# An antibody Fv against a DUF2442 domain-containing protein

The starting design is an antibody Fv that sits across the strands and neighbouring loops of its target, a DUF2442 domain-containing protein from Desulfosporosinus.

Starting design: VH: QVQLVQSGAEVKKPGSSVKVSCKASGGTFNKLIISWVRQAPGQGLEWMGWIGIRVGVTNYAQKFQGRVIITADESSNTAYMELNSLKSEDTAVYYCAKILRYISYGDRYGPIMVYDIWGQGTMVTVSS VL: DIVLTQTPLSLPVSLGDQASISCRSSQSLVDSDGDNKLHWYLQKPGQSPKLLIYKASNRFSGVPDRFSGSGSGTDFTLKISRVEAEDLGVYFCSQDLRPLQATFGAGTKLELK

Target: MIPPKVKEVVATNDYSLIVTFDNAVIKQYNMQNMIQHPRFLSLKNKALFMTVKVEMGGYGVSWDSEIDLSENELWTQGIEM

Backbone model:
């Protein structure tokens, strides 16, 4: 019951993450409500949002050292495409 | 096997809009990711955007953001690309293409951004 | 932005010749799995493009074995061992290092002498 690791991520112009997992599943994770949350407010800067990267080992994604989402969050709350 | 059939050629005036259709058959429409790519006469290929049909999520190339709208209608198995505020440099053949999501032979990781099935293309001419 | 540079832009051949087409990337195209995210398409006159090679060296279904791809990182080559009339057209390389956001080379026209 271990969530799959993140293989790749792409940010969209409309504040979604398109996440490819190492089990070949693709999910859309909608960030529009999340960027209203104090932890993610800086991502309203679209240039920053677009810099999202897969964390080493695939255990999540991050924008800088302080803003991240786990692979479990992306897996459980993402919508399969 | 998926097939993509596009609407016919169009002649448009500058400042108008065009909406090109791309009808899919032979597969499960809502599992598709459809990309739109154009080719100006004698030029290379230029990616415009894509739509993931199941969730309706879109993404557009920066150049077209604000001018392009990509939609899909599941009842007719048809994707659409609308390009607004046309200019003469928008004269091109517009293609829809299916993104190959998985390769059954041994590539088990995520989507490959390759286009395995293409529509026949739709020539859009923008002239006064 | 990743720029793909193809050489030559035009490659005149006789039927039966070996042909070799180069694609050079401004950045490494190796992804986290070690795969080269570089692909080859052929566009025959008056037709839409067709996929030939994916991930630098893998032939797509139905592509004859006279087509082979090679290279890694920034330098890639498509070879045709014996050119046939049906191989004439424009060859494009494409990359998808950032998934779902393809870019394309300018193309190489393979044409008869």
């Amino acid at each position: 019951m271990i969530p799959p690791k993140v293989k790749e991520v792409v940010a969209t112009n409309d504040y979604s993450l398109i996440v490819t997992f190492d089990n070949a599943v693709i999910k859309q994770y909608n960030m529009q409500n999340m960027i209203q949350h104090p932890r993610f407010l800086s991502l309203k800067n679209k240039a920053l949002f677009m810099t999202v990267k897969v964390e080493m080992g695939g255990y999540g994604v991050s924008w800088d050292s302080e803003i991240d989402l786990s692979e479990n969050e992306l897996w459980t709350q993402g919508i399969e495409m | 096997q998926v097939q993509l059939v596009q609407s016919g050629a169009e002649v448009k005036k500058p400042g108008s809009s065009v909406k090109v259709s791309c009808k899919a058959s032979g597969g499960t429409f809502n599992k598709l990711i459809i990309s739109w790519v154009r080719q100006a006469p004698g030029q290379g290929l230029e990616w415009m955007g894509w739509i993931g049909i199941r969730v309706g999520v879109t993404n557009y190339a920066q150049k077209f953001q604000g001018r392009v709208i990509i939609t899909a209608d599941e009842s007719s198995n048809t994707a659409y690309m609308e390009l607004n505020s046309l200019k003469s440099e928008d004269t091109a053949v517009y293609y829809c293409a299916k993104i190959l999501r998985y390769i059954s032979y041994g590539d088990r990781y995520g989507p490959i951004m390759v286009y395995d099935i293409w529509g026949q293309g739709t020539m859009v001419t923008v002239s006064s | 932005d990743i720029v793909l540079t193809q050489t030559p832009l035009s490659l005149p051949v006789s039927l039966g010749d070996q042909a070799s087409i180069s694609c050079r990337s401004s950045q490494s195209l190796v992804d986290s799995d070690g795969d080269n995210k570089l692909h080859w398409y052929l566009q025959k006159p008056g037709q839409s493009p067709k996929l030939l090679i994916y991930k630098a060296s893998n032939r797509f279904s139905g592509v004859p074995d006279r087509f082979s791809g090679s290279g890694s990182g920034t330098d890639f080559t498509l070879k045709i061992s014996r050119v046939e009339a049906e191989d004439l057209g424009v060859y494009f390389c494409s990359q998808d290092l950032r998934p779902l956001q393809a870019t394309f080379g300018a193309g190489t026209k393979l044409e008869l002498k």

Numbering is sequential along each chain. The heavy chain surrounds target Met81 and reaches Ile18 and Ile26, while the light chain forms salt bridges with target Lys7 and Glu8. All structures and effects on binding are computed, not measured.

## The nonpolar surface

Trial 1 puts asparagine in place of heavy Arg54, which rests against target Met81. Does the variant at least match the running best, here the starting design?

Prediction: No, it falls short. Its placement is uncertain, but asparagine may be too short to cover the methionine.

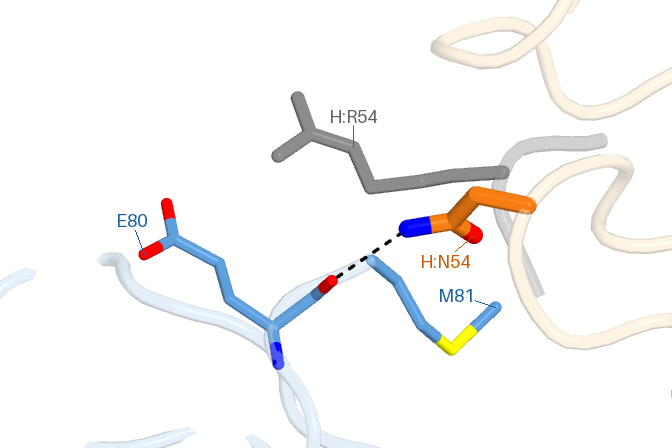
Asparagine (orange) in place of heavy Arg54 (gray), with target Glu80 and Met81 (blue). Each close-up shows one of several predicted models, with close polar atoms joined by dashes; only those that persist from model to model count as bonds in the text.

Trial 2 puts phenylalanine in place of light Leu100, which grazes target Ile18. Would this make a poorer binder?

Prediction: No, a better one, and the swap is kept. The ring lies against target Ile18 and Ile26. Broader nonpolar contact probably outweighs the loss of the salt bridge between light Lys37 and target Glu8.

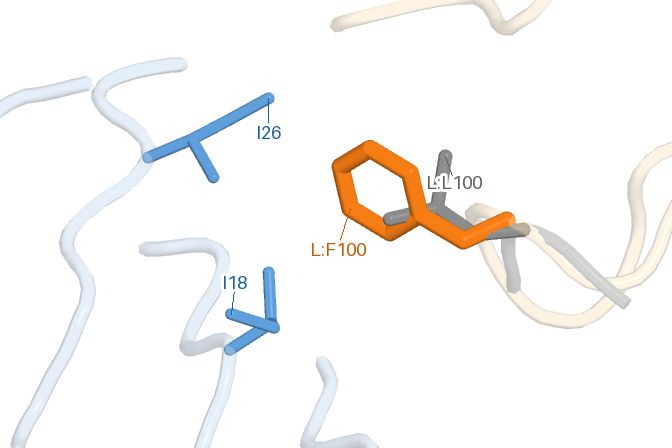
Phenylalanine at light 100, with target Ile18 and Ile26.

## Across the strands

Trial 3 puts arginine in place of heavy Pro111, which touches target Thr20 and Ala24, and glycine in place of light Pro99, which touches target Glu8. What happens to binding strength?

Prediction: It decreases sharply, and no reliable pose emerges. Removing both prolines may leave the loops too flexible.

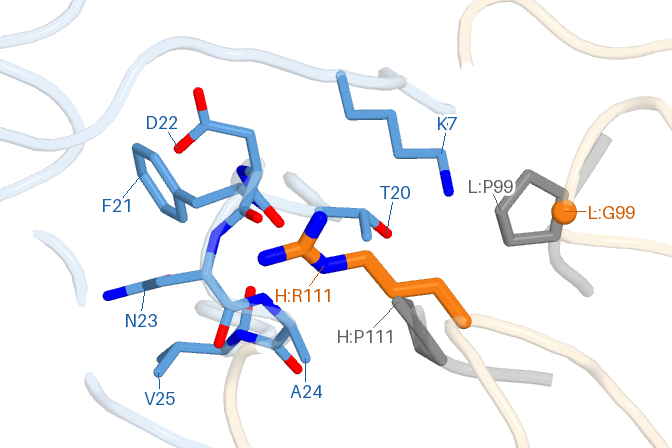
Heavy Arg111 and light Gly99 on the earlier pose, with target Lys7 and Thr20 through Val25.

Trial 4 puts aspartate in place of heavy Gly52, which brushes target Met81, and proline in place of heavy Asn59, which meets target Thr12. Can these be ordered without fear of losing binding?

Prediction: No, binding likely drops steeply. The pose is unresolved; aspartate may crowd the methionine with a charge, and proline may distort the antibody backbone.

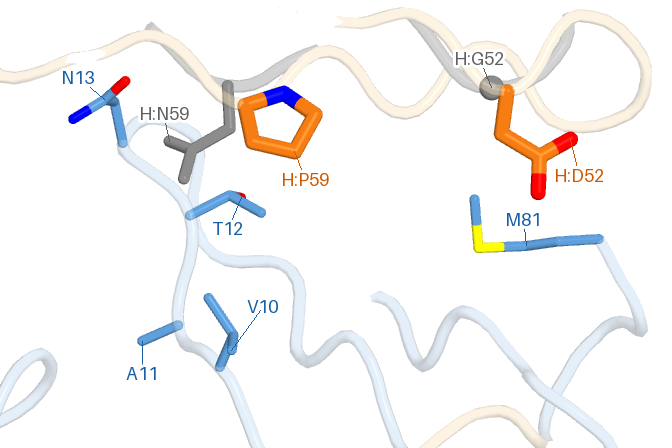
Heavy Asp52 and Pro59 on the earlier pose, with target Thr12, Asn13 and Met81.

Trial 5 puts valine in place of heavy Asn59, beside target Thr12, and threonine in place of light Phe100, over target Ile18 and Ile26. Does the modelled complex tighten or loosen?

Prediction: It loosens greatly, with no dependable placement. Valine's side chain cannot hydrogen-bond and threonine offers little nonpolar surface, so either could be responsible.

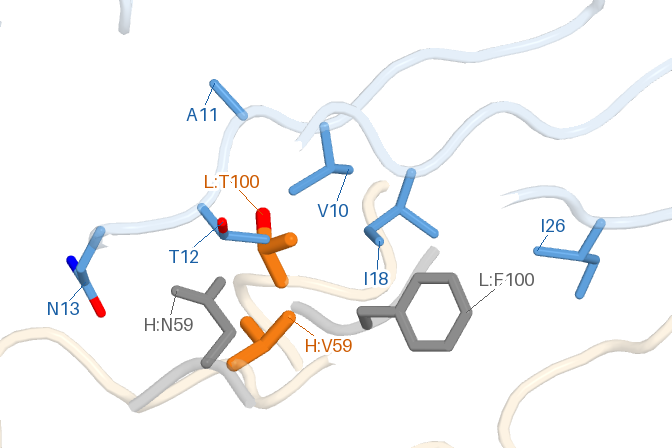
Heavy Val59 and light Thr100 on the earlier pose, with target Thr12, Ile18 and Ile26.

Trial 6 puts leucine in place of both heavy Ile33, which contacts target Met81, and heavy Thr58, which skims target Thr12 and Asp14. Is this at least as good as the running best?

Prediction: No, it falls far short. The new contacts are uncertain, though losing two beta-branched side chains might reshape the binding surface.

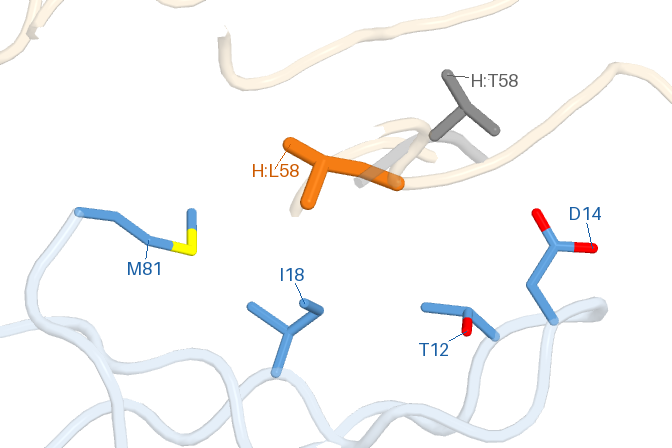
Leucine at heavy 58, with target Thr12, Asp14, Ile18 and Met81.

Trial 7 puts alanine in place of heavy Val55, against target Gln28 and Ile79, and methionine in place of light Pro99, against target Glu8. Would the binder be poorer?

Prediction: Yes, poorer, and without a clear pose. Alanine may leave a gap, or the light loop may need proline's stiffness.

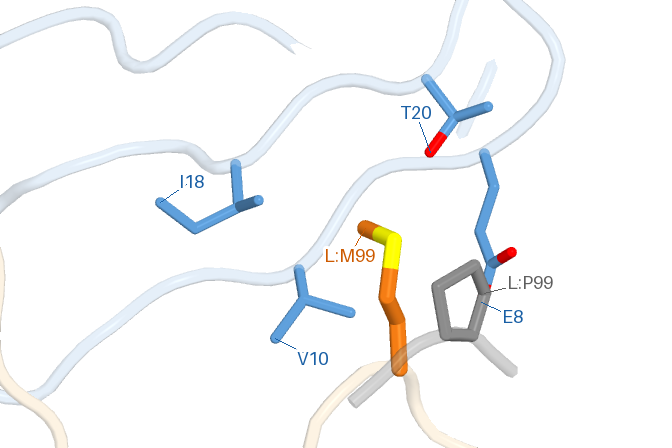
Methionine at light 99, with target Glu8, Val10, Ile18 and Thr20.

## Heavy CDR3 and its surroundings

Trial 8 puts aspartate in place of heavy Tyr109, which has no lasting target contact, and tyrosine in place of light Phe100, which covers target Ile18 and Ile26. How does binding strength respond?

Prediction: It decreases greatly, and the pose is uncertain. The added hydroxyl may suit the isoleucines poorly, or aspartate may disturb the heavy loop.

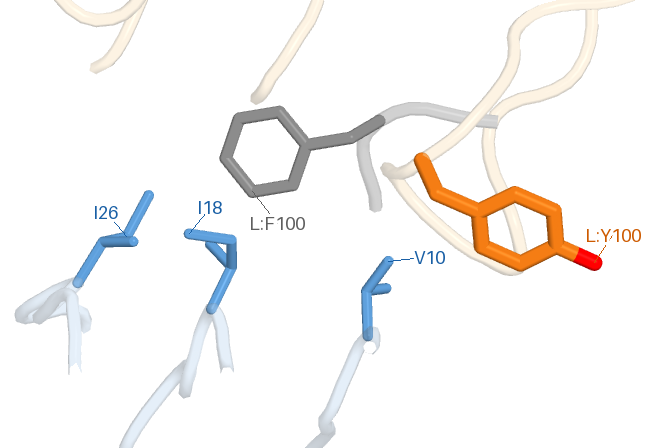
Tyrosine at light 100 on the earlier pose, with target Val10, Ile18 and Ile26.

Trial 9 puts serine in place of heavy Tyr105, which makes no consistent contact, and valine in place of heavy Gly110, which just reaches target Ala24. Can this pair be ordered without sacrificing binding?

Prediction: Yes, binding should improve, and both swaps join the running best. Neither new residue holds a target contact, so the gain has no direct explanation. Light Lys37 regains its salt bridge with target Glu8, perhaps through a shift in loop shape.

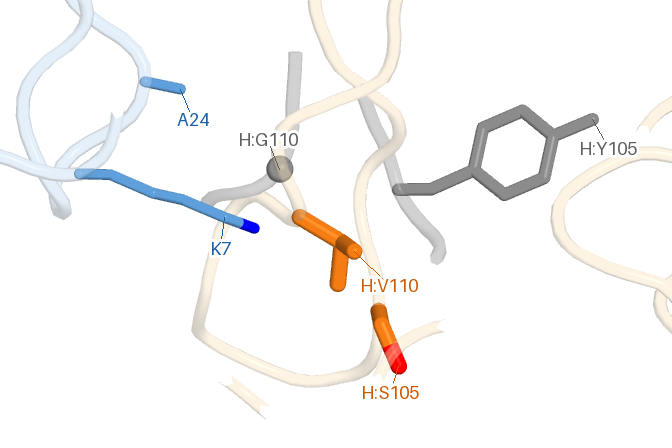
Serine at heavy 105 and valine at heavy 110, with target Lys7 and Ala24.

Trial 10 puts tyrosine in place of heavy Arg101 and serine in place of heavy Val110. The arginine touches target Ile26 and hydrogen-bonds to the backbone of target Met81; the valine has no regular partner. Is the modelled complex tighter or looser?

Prediction: Looser. Tyrosine keeps the Ile26 contact but loses the hydrogen bond, and serine finds no partner. Heavy Val55 also parts from target Met81, and heavy Pro111 from target Ala24. Together these losses plausibly explain the decline.

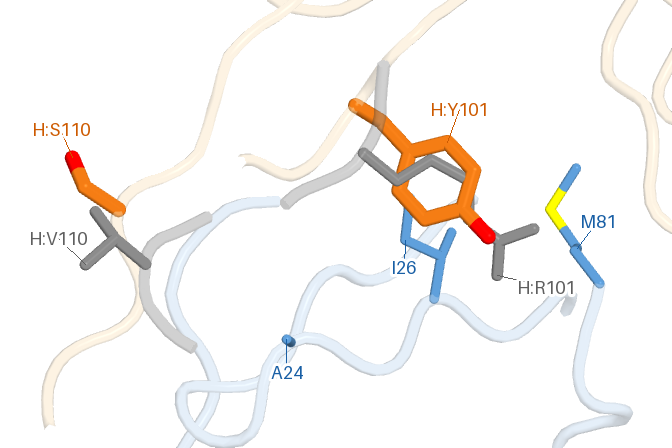
Tyrosine at heavy 101 and serine at heavy 110, with target Ala24, Ile26 and Met81.

Trial 11 puts methionine in place of heavy Ile33, next to target Met81, and isoleucine in place of light Phe100, over target Ile18 and Ile26. Does this measure up to the running best?

Prediction: No, it falls well short and cannot be placed reliably. Both swaps stay nonpolar, suggesting that shape matters at one or both sites.

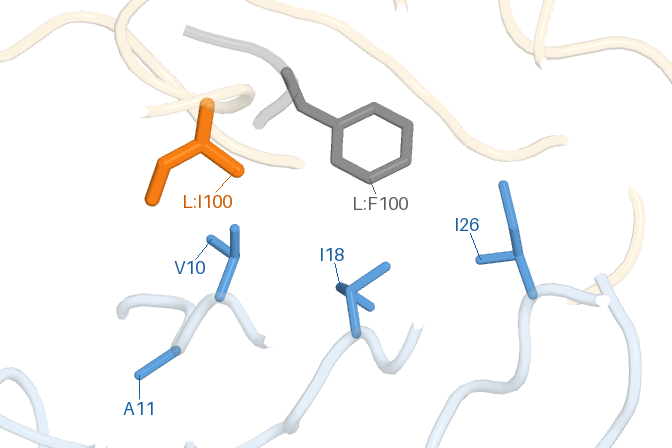
Isoleucine at light 100 on the earlier pose, with target Val10, Ala11, Ile18 and Ile26.

## Around target Lys7, Glu8 and Ala24

Trial 12 puts aspartate in place of heavy Pro111, now against target Lys7 and Ala24, and histidine in place of light Lys37, which pairs with target Glu8. Would binding suffer?

Prediction: Yes, severely, leaving no settled pose. Mostly neutral histidine probably forfeits the salt bridge, and aspartate may not reproduce proline's fit.

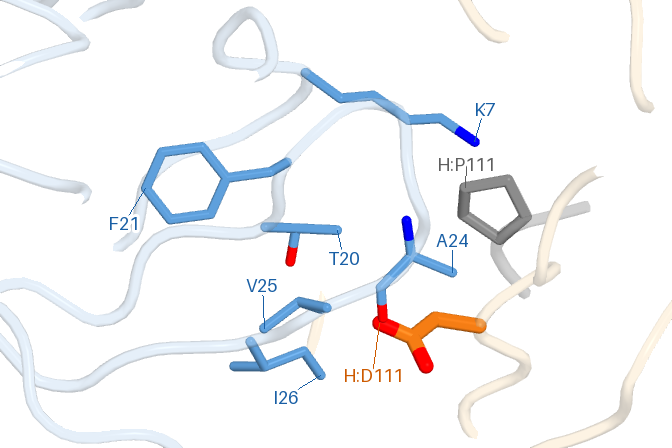
Aspartate at heavy 111, with target Lys7, Thr20, Ala24 and Ile26.

Trial 13 puts serine in place of heavy Arg101, which engages target Ile26 and Met81, and asparagine in place of heavy Pro111, which meets target Lys7 and Ala24. What is the impact on binding strength?

Prediction: A large decrease. No trustworthy pose appears, but these short polar residues presumably lack arginine's reach and proline's rigidity.

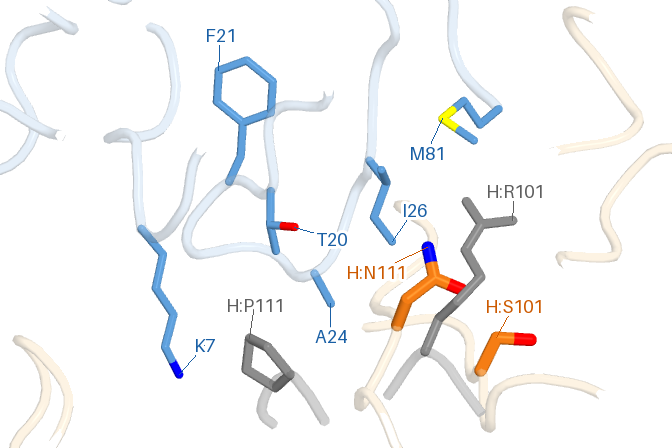
Heavy Ser101 and Asn111 on the earlier pose, with target Lys7, Ala24, Ile26 and Met81.

Trial 14 puts lysine in place of heavy Tyr109, now grazing target Ala24, and proline in place of heavy Met113, which rests on target Thr20. Can these be ordered without worry about binding?

Prediction: Yes, binding should improve greatly, and both swaps are kept. The lysine lightly touches target Asp22, Asn23 and Ala24, the proline meets target Glu8, and heavy Asn59 gains a hydrogen bond to target Asn13. Positive charge near the aspartate and a stiffer loop may each help, though their shares cannot be separated.

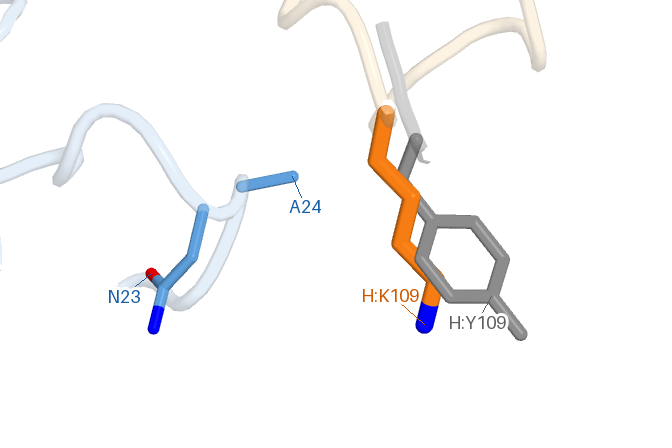
Lysine at heavy 109, with target Asn23 and Ala24.

Trial 15 puts serine in place of both heavy Arg101, which contacts target Ile26 and Met81, and light Asp33, which forms a salt bridge with target Lys7. Does this tighten or loosen the modelled complex?

Prediction: It loosens it. Heavy Ser101 only brushes target Ile26 and makes no bond to Met81, while light Ser33 touches target Lys7 without the charge pairing. Heavy Val55 also leaves target Ile79. A new contact between light Ser32 and target Val54 apparently cannot compensate.

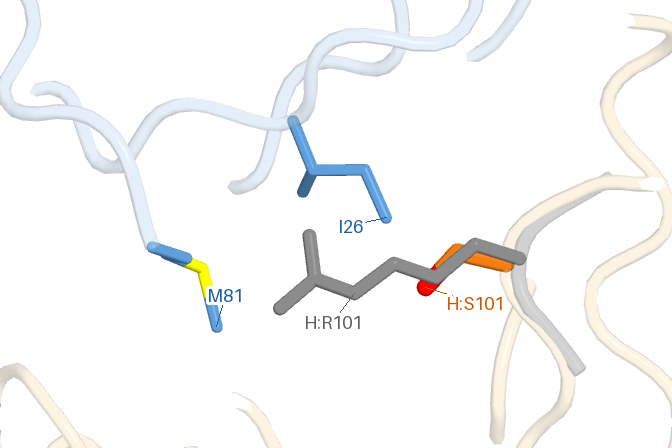
Serine at heavy 101, with target Ile26 and Met81.

## The whole interface

The best design comes from trial 14 and carries light Phe100 with heavy Ser105, Lys109, Val110 and Pro113. It is predicted to bind far better than the start, with a confidently modelled interface.

Final design: VH: QVQLVQSGAEVKKPGSSVKVSCKASGGTFNKLIISWVRQAPGQGLEWMGWIGIRVGVTNYAQKFQGRVIITADESSNTAYMELNSLKSEDTAVYYCAKILRYISSGDRKVPIPVYDIWGQGTMVTVSS VL: DIVLTQTPLSLPVSLGDQASISCRSSQSLVDSDGDNKLHWYLQKPGQSPKLLIYKASNRFSGVPDRFSGSGSGTDFTLKISRVEAEDLGVYFCSQDLRPFQATFGAGTKLELK

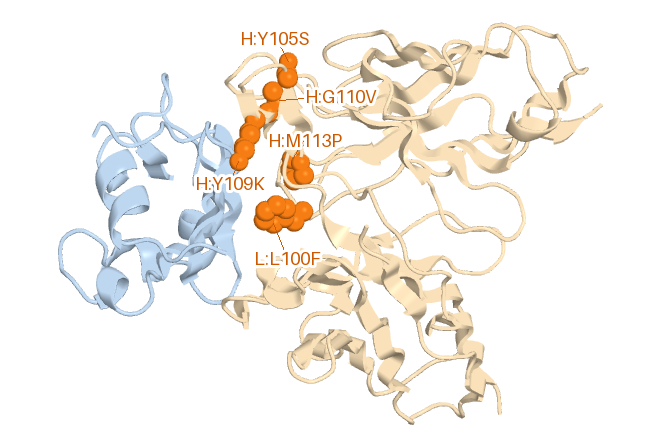
The final complex, target pale blue and binder pale orange, with side chains changed from the start as orange spheres.

The predictions favor closely fitted cover for the target's nonpolar surface: phenylalanine at light 100 over target Ile18 and Ile26, heavy Trp50 beside target Ile18, and heavy Ile33, Arg54, Val55 and Val57 around target Met81. They also favor polar partners, with heavy Arg101 reaching the target Met81 backbone, heavy Asn59 bonding to target Asn13, and light Asp33 and Lys37 offering opposite charges to target Lys7 and Glu8. Prolines at heavy 111, heavy 113 and light 99 appear to suit the strand surface, as does lysine at heavy 109 near target Asp22.

The predictions argue against shortening the contacting arginines, removing the salt bridges, or replacing the phenylalanine or interface prolines. Only heavy 54 and light 100 were changed alone, so the remaining advice rests on paired swaps and modelled contacts.